A minibinder for a Tetragenococcus DUF1492 protein, round by round

A phenylalanine juts from a helix of the target, a DUF1492 domain-containing protein from Tetragenococcus, into a cluster of side chains on a 92-residue minibinder. Further along the site, hydrophobic residues mingle with acidic and other polar ones. All structures and binding changes here are computational predictions rather than observations.

Target sequence: MDARKYLEQVRHIDEEIQSRMEEQESLKASLVSSPQISEDSVTSSPKGHYDDKFVKIVEYSQDIDERVDKLFALKHEISSAIDSVDDRLYRLILRERYINIKNWEQIEDQLNYSHRQIIRLHGEALESFRKVYNMAQNGT

Starting binder: MEELEKLVLKFIDYIEKALENAKDGFKYKSDEEEYKKYVIRTLQNYKEILLLLLKHAKEGKAEKLLDLLFIAAIKFVKRYFDPEDFEEFRKL

Predicted starting complex, target first:
């Protein structure tokens, strides 16, 4: 796996969790706003329509739980890999970007660096990580 | 059903107490605030869905789904909270 794609896994899982939570909230809202769940619903399906929404909500909960477990496991694993980078500032930038999922403006404000400085330092930090990451893949 | 309802209501009461005292009963250290926020949000979501399913199970609907979700919610809580305050549910 490419070193940058390895680092980006946390953001990807986080986005999937947020999307599933939003979809589940929409389904829950549709059940609450229909106070009488009955055969008189406007759907052509008899009583199965109501059960289908509950099944979906439960499936989302299980799916979210699995992804939350994966997210925390990935954060731990990737954080440990970042600790292999020798430079303290590089580790800090990589952690803020890829573990804490901060955008560039947030990192600039927190660390008191200009945008140009952060982009340069991130490029150096990523290259430093790539070297350590590729060595671990080759088992040297 | 009445025995399952009793256990679910006790568990919801535990979740409510856990949510009020999240920093005190939380297994992981507080130095990961986004981590805690995700756990707290997931607990709130489990509580809401359990209450909704419990209501419909009492109307003779979705009882099997309530049981399945209840087991999943217990497993989630065991990962993030000290089981000593959770003794009644350790065997489930």
């Amino acid at each position: 796996m490419d070193a940058r794609k390895y680092l980006e896994q946390v953001r990807h899982i986080d986005e999937e969790i947020q999307s599933r939570m939003e979809e589940q909230e929409s389904l829950k809202a549709s059940l609450v706003s229909s106070p009488q769940i009955s055969e008189d619903s406007v759907t052509s399906s008899p009583k199965g329509h109501y059960d289908d929404k509950f099944v979906k909500i439960v499936e989302y909960s299980q799916d979210i739980d699995e992804r939350v477990d994966k997210l925390f496991a990935l954060k731990h694993e990737i954080s440990s890999a970042i600790d292999s980078v020798d430079d303290r500032l590089y580790r800090l930038i990589l952690r803020e970007r890829y573990i804490n999922i901060k955008n560039w403006e947030q990192i600039e404000d927190q660390l008191n660096y200009s945008h140009r400085q952060i982009i340069r330092l991130h490029g150096e930090a990523l290259e430093s990580f790539r070297k350590v990451y590729n060595m671990a893949q080759n088992g040297t | 059903m009445e025995e399952l309802e009793k256990l679910v209501l006790k568990f919801i009461d535990y979740i409510e107490k856990a949510l009020e005292n999240a920093k005190d009963g939380f297994k992981y250290k507080s130095d990961e605030e986004e981590y805690k926020k995700y756990v707290i949000r997931t607990l709130q979501n489990y509580k809401e869905i359990l209450l909704l399913l419990l209501k419909h199970a009492k109307e003779g609907k979705a009882e099997k789904l309530l049981d399945l979700l209840f087991i999943a919610a217990i497993k989630f809580v065991k990962r993030y909270f000290d089981p000593e305050d959770f003794e009644e549910f350790r065997k489930l």

The binder meets the target mainly through its second helix, with help from its third. Each round mutates the working design, the best binder so far, and is judged against it.

What would you expect V39L with E48R to do to the strength of binding, if anything? Probably weaken it, the prediction says, so both are dropped. On the binder's second helix, V39 has no lasting contact, while E48 forms a salt bridge with target K28 despite lying near the like-charged E25. Arginine could suit E25 but repel K28. The variant cannot be placed reliably, and neither mutation can be singled out.

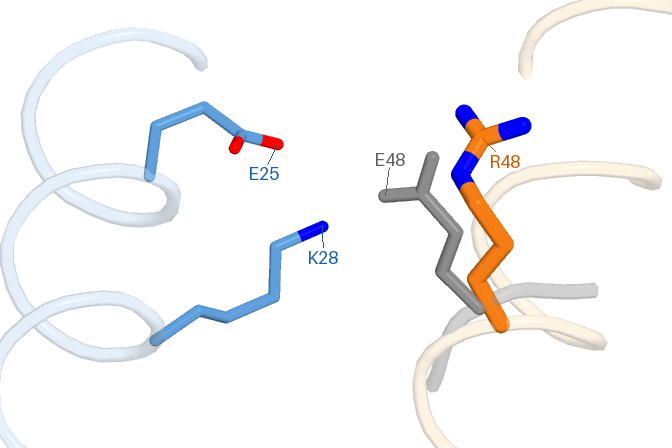
E48R beside target E25 and K28, with the old side chain in gray, the new one in orange and target residues in blue. Only one of the repeated predictions is pictured each time, with dashes for its possible hydrogen bonds; the discussion ignores those that don't recur across predictions.

Good or bad for binding: Y35P? Predicted to be bad, and it is not kept. Binder Y35, on the second helix, rests against target F72. Proline removes the aromatic ring and may distort the helix, though the variant's position is too uncertain to show either effect.

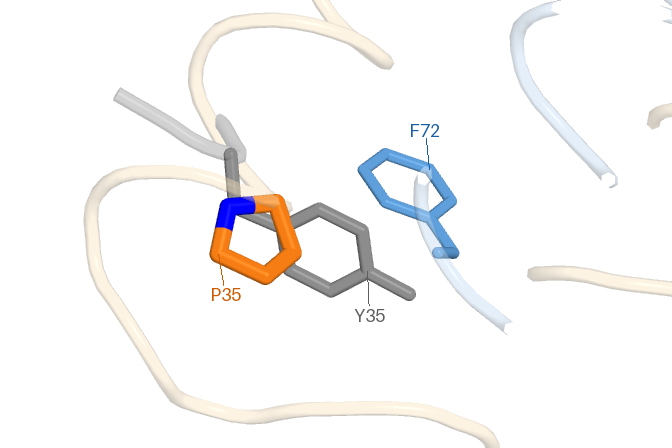
Y35P beside target F72.

How is binding affected by Y35K with E48P? Negatively, by prediction, and the working design stands. Lysine replaces the ring that meets target F72, while proline removes the charge paired with target K28 and sits awkwardly in a helix. Either could be responsible, and no dependable binding arrangement emerges.

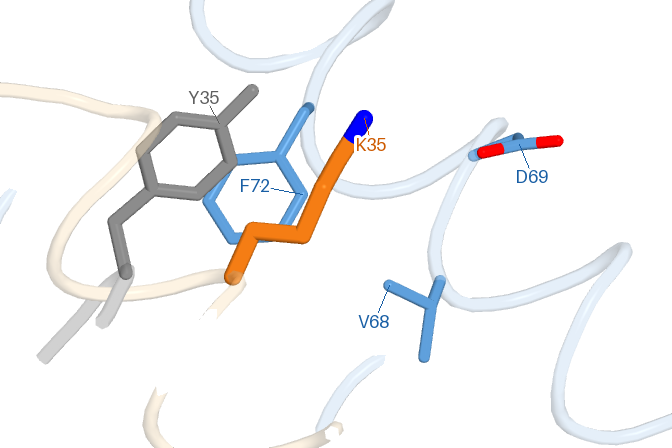
Y35K with target V68, D69 and F72.

Would I be glad or sorry to order Y80D, binding-wise? Probably sorry, since predicted binding gets worse, and the tyrosine stays. Binder Y80, on the third helix, only grazes target D69. Aspartate would bring one negative charge near another, but that explanation is a guess because the variant's placement is unresolved.

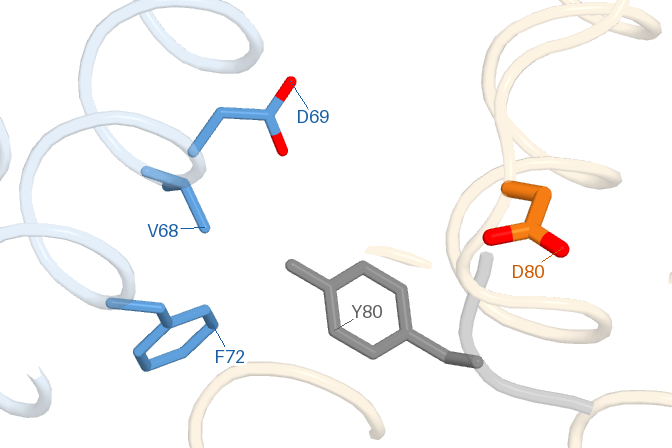
Y80D, laid onto the earlier design's pose, with target V68, D69 and F72.

Do Y38A, R41A and R79K together weaken or strengthen the binder's grip? They are predicted to weaken it and are discarded. Binder Y38 hydrogen-bonds to target D14 and Q18 and nestles against M21, L71 and F72. Binder R41 also leans on target M21, and binder R79, on the third helix, forms salt bridges with target D65 and D69. The alanines strip away much of this surface and lysine shortens the charged reach, but with no trustworthy complex the blame cannot be divided.

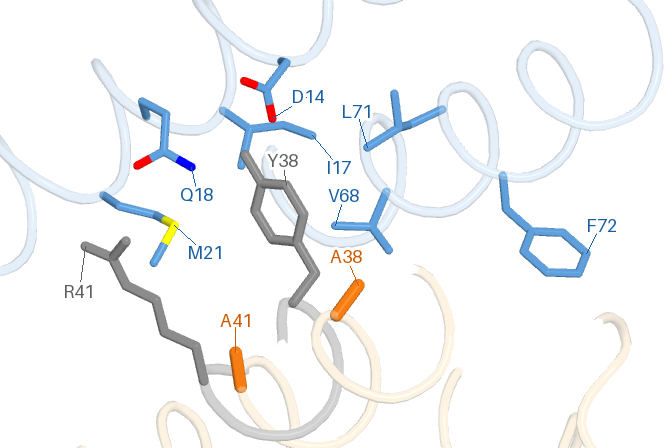
Y38A and R41A with target D14, I17, Q18, M21, V68, L71 and F72.

What should we expect from N45K? Probably much weaker binding, according to the prediction, so asparagine remains. Binder N45, midway along the second helix, hydrogen-bonds to target Q24 and K28. Lysine is longer, cannot accept a hydrogen bond and brings a positive charge toward K28. That mismatch is plausible, although the variant yields no convincing arrangement to inspect.

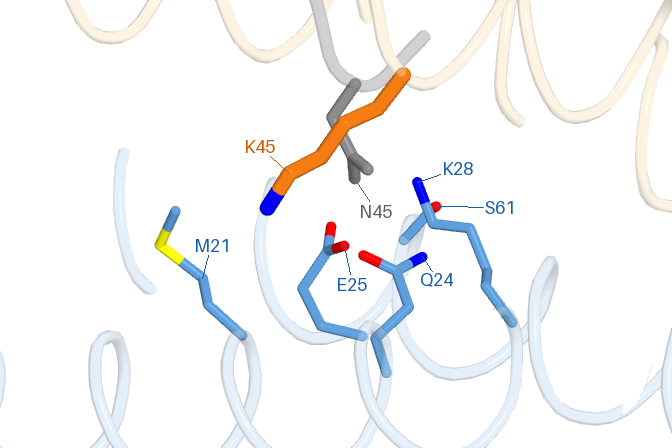
N45K with target M21, Q24, E25, K28 and S61.

Is Y38M good or bad for binding? Bad, as computed, and it is set aside. Methionine remains hydrophobic but lacks the ring and hydroxyl that binder Y38 presents to the patch around target D14, Q18 and L71. This particular design may depend on them, though the variant's own contacts cannot be established.

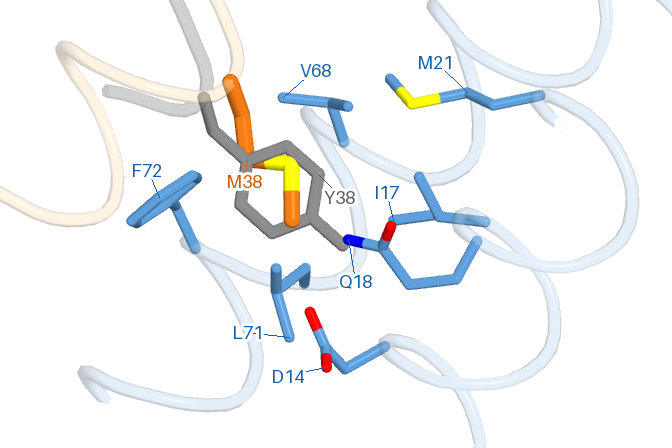
Y38M with target D14, I17, Q18, M21, V68, L71 and F72.

How does binding respond to E48R with L53I? Negatively, in the prediction, so neither is adopted. Arginine again replaces the acidic partner of target K28. Binder L53 touches target F54 from the second helix, and isoleucine branches closer to the backbone, which might alter the fit. The complex is too uncertain to separate these possibilities.

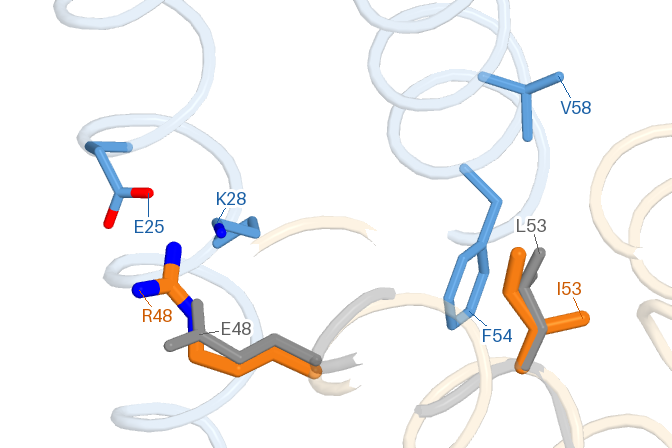
E48R and L53I, laid onto the earlier design's pose, with target E25, K28, F54 and V58.

Would I be glad or sorry to order Y46H with H56F? Probably glad, since predicted binding improves, and both enter the working design. On the second helix, binder H46 preserves the tyrosine's hydrogen bond to target D65 but gives up its contact with S61. Binder F56 meets target Y50 and F54, as histidine did, and also reaches L31. A nonpolar ring plausibly suits that patch better, though the pair shares the credit. The gain comes even as binder R79 loses its salt bridge with target D65.

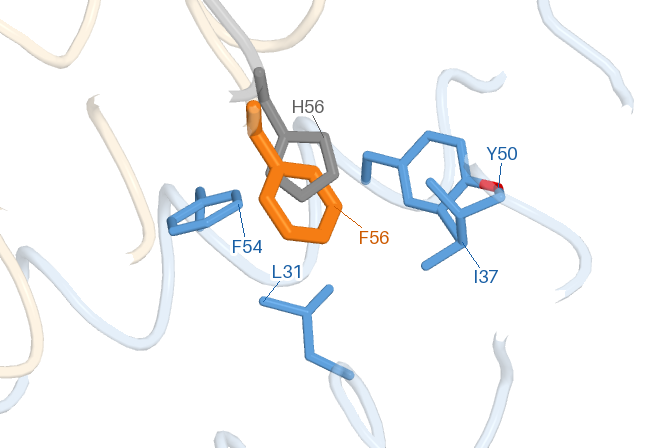
H56F with target L31, I37, Y50 and F54.

Does H46K weaken or strengthen the grip? It strengthens the predicted grip and is carried forward. The hydrogen bond to target D65 becomes a salt bridge, suggesting that a full positive charge suits this spot. Other contacts shift too: binder K29 and Y35 engage target D69, and binder E34 meets target F72. Meanwhile binder Y38, L69 and F76 lose close packing with target D14, V58 and D65, respectively.

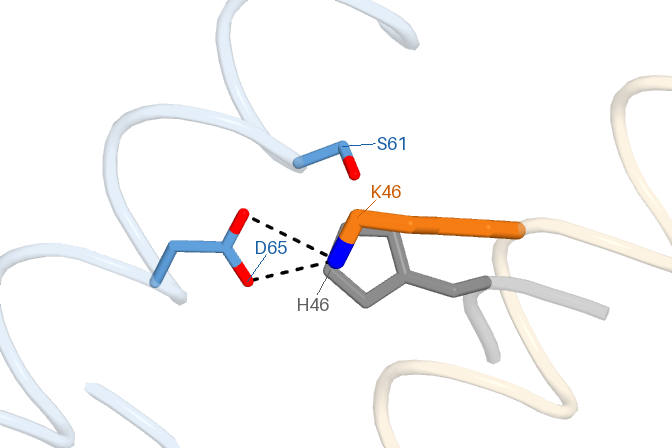
H46K with target S61 and D65.

What would you expect of E32P, L52Y and A62M together? Probably a large loss of binding, the prediction says, and all are dropped. Binder E32, in a loop, hydrogen-bonds to target H76, which a proline side chain cannot do. Binder L52 fits against target L31 and F54, where tyrosine may be too bulky. Binder A62, in another loop, merely brushes target D51. Without a reliable placement, the cause stays open.

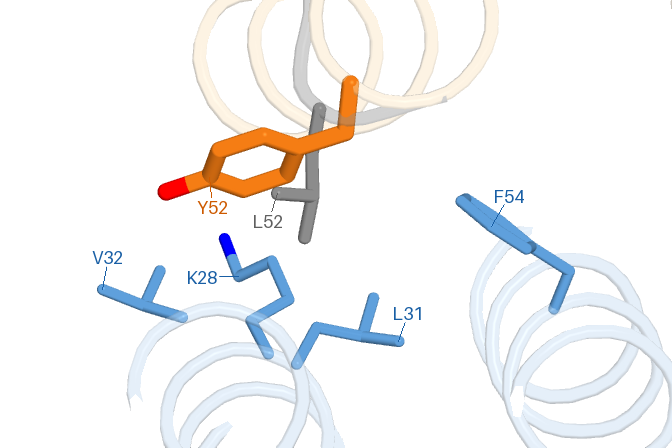
L52Y with target K28, L31, V32 and F54.

Good or bad for binding: T42R with A57L? Very bad, by prediction, so the working design is unchanged. Binder T42 only skims the target, whereas R42 lies against target I64 and V68 and forms a salt bridge with D65. Position 57, also on the second helix, makes no sustained contact either way. Elsewhere binder K37 gains a salt bridge with target D14, but binder K29 leaves target D69 and binder Y35 leaves target V68. The contacts do not explain so large a loss, and a new salt bridge evidently guarantees nothing.

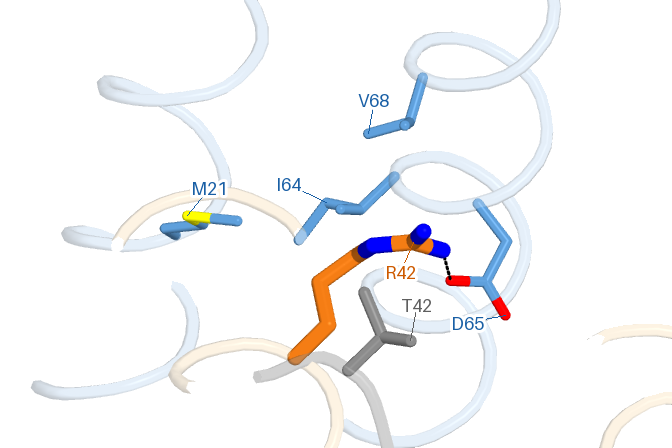
T42R with target M21, I64, D65 and V68.

How is binding affected by Y35F with L52A? Very negatively, as modelled, and neither is retained. Binder F35 still touches target F72 but loses the tyrosine's contact with V68 and hydrogen bond to D69. Binder A52 still meets target F54 but no longer reaches L31. Binder K29 and E34 also lose contacts. Trimming side chains in both regions may loosen the fit, though their shares are unknown.

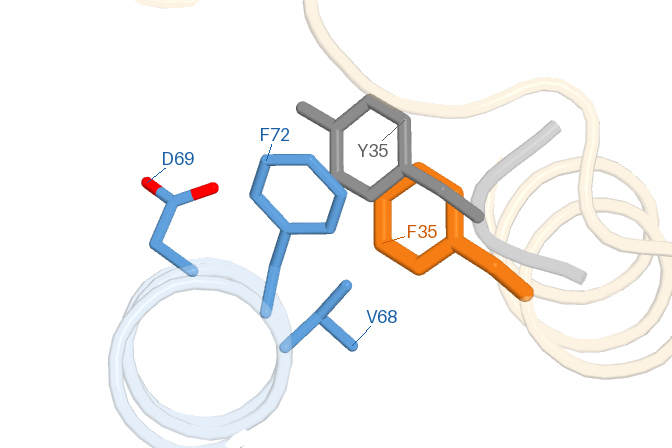
Y35F with target V68, D69 and F72.

Would I be glad or sorry to order E32F with L52R? Probably sorry, as predicted binding declines, and the pair is left behind. Binder F32 exchanges a hydrogen bond for packing against target F72, K75, H76 and I99. Binder R52 gives up target L31 and F54 for a hydrogen bond to the backbone of K28, and binder Y35 loses its bond to target D69. Losing leucine's hydrophobic fit may outweigh the additions, but neither mutation is tested alone.

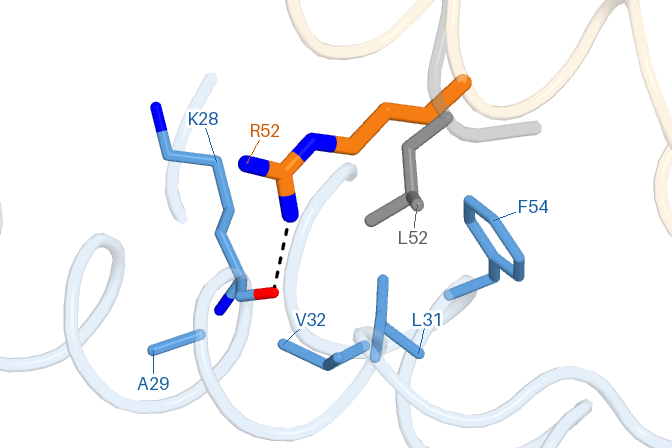
L52R with target K28, A29, L31, V32 and F54.

Does R79K alone weaken or strengthen the grip? It is predicted to weaken it, so arginine stays. Binder K79 keeps the salt bridge with target D69 and still lies against D65, but loses the hydrogen bond to the D65 backbone. Binder L52 also slips off target L31. Arginine's longer, forked side chain seems to supply something that charge alone does not.

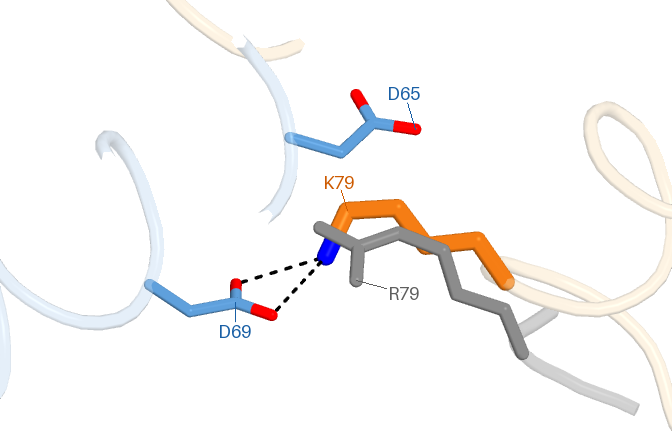
R79K with target D65 and D69.

What might R41V, E59H and K61M do to binding? Probably weaken it, going by the prediction, and none is kept. Binder V41 retains contact with target M21 but loses arginine's hydrogen bond to Q18. Binder position 59 stays clear of the target, while M61, in the loop, newly reaches target Y50 and F54. Binder K29 and Y35 lose their links to target D69. The polar losses may outweigh the added packing, but the mutations cannot be judged separately.

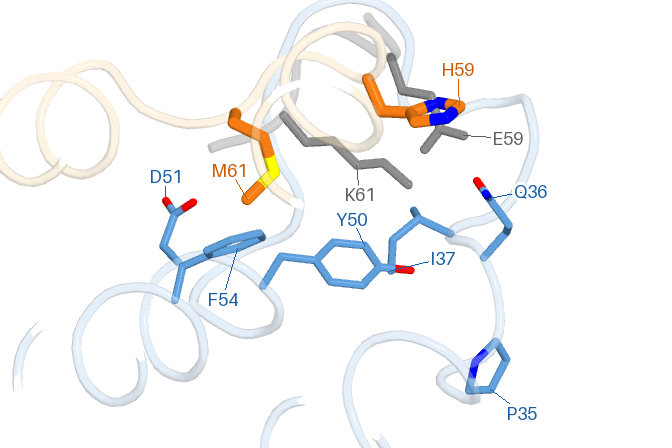
K61M and E59H with target P35, Q36, I37, Y50, D51 and F54.

Is Y38V good or bad for binding? Neither, as predicted binding is about the same, and the working design keeps its tyrosine. Binder V38 touches only target V68, giving up the hydrogen bond to D14 and the packing with I17, L71 and F72. The contacts do not explain this tolerance. Y38M was tried before positions 46 and 56 changed, so the improved design may depend less on this ring.

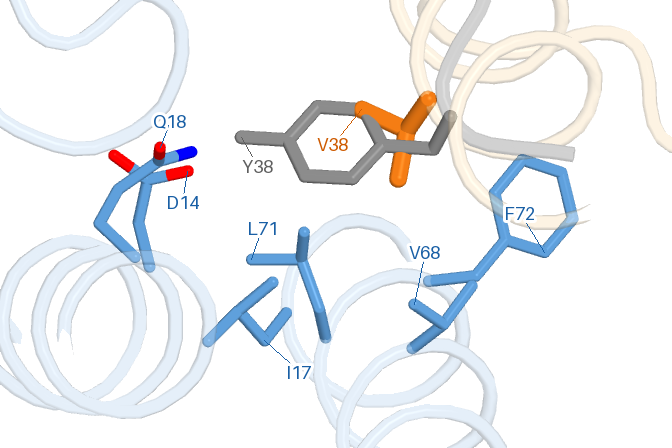
Y38V with target D14, I17, Q18, V68, L71 and F72.

How does binding respond to L53M, K61E and L65I? Positively, in the prediction, and all three join the working design. Binder M53 and I65, on the second and third helices, both maintain contact with target F54. Binder E61 settles against target Y50, where lysine had no lasting contact, and the backbone of binder K64 gains a hydrogen bond to target D51. The fit around the target's aromatic pair may be better, though no single mutation can take credit. The gain survives binder K29 and Y35 losing their links to target D69, and binder E34 approaching the like-charged target D14.

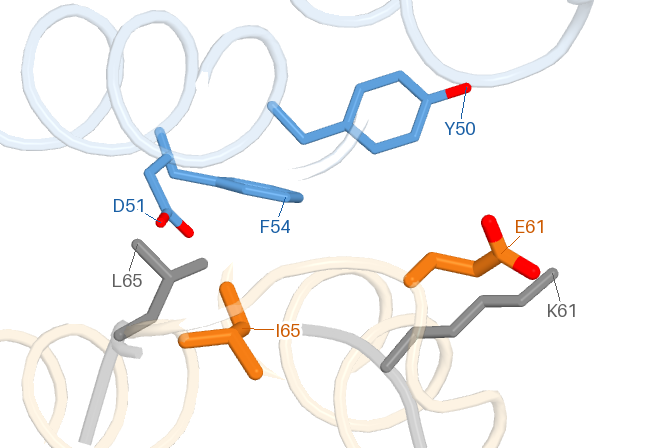
L65I and K61E with target Y50, D51 and F54, with the old binder laid onto the new pose.

This is the best design overall. It carries Y46K, L53M, H56F, K61E and L65I, has a confidently modelled interface and is predicted to bind far better than the starting binder.

Final binder: MEELEKLVLKFIDYIEKALENAKDGFKYKSDEEEYKKYVIRTLQNKKEILLLMLKFAKEGEAEKILDLLFIAAIKFVKRYFDPEDFEEFRKL

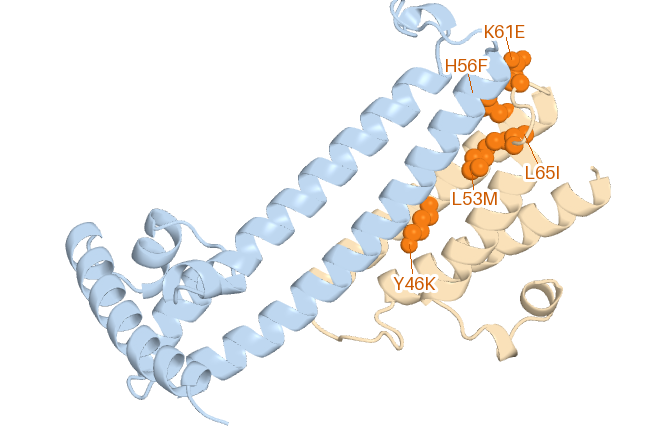
The whole final complex, with the target in pale blue, the binder in pale orange and side chains that differ from the start as orange spheres.

For this target, the predictions favor hydrophobic side chains around its F54 and neighboring L31 and Y50. The binder supplies L52, M53, F56 and I65, with E61 beside target Y50, although these were tested only in combinations. For the target's acidic D65 and D69, they favor lysine at binder position 46 and arginine at 79, each supported by a single mutation. Near target Q24 and K28 they favor the small, polar N45 and, less certainly, the acidic E48.

Around target V68 and F72, the predictions favor keeping binder Y35, although its hydrogen bond to target D69 is dispensable. Binder Y38 and R41 cover the neighboring patch at target Q18 and M21, but the need for tyrosine at 38 appears to depend on the rest of the design.

The predictions argue against lysine at binder position 45 or 79, proline at 35 and aspartate at 80. More tentatively, they discourage arginine at 42 or 48 and replacing the leucine at 52. Extra contacts alone are a poor guide, since several variants gain them and are still predicted to bind worse.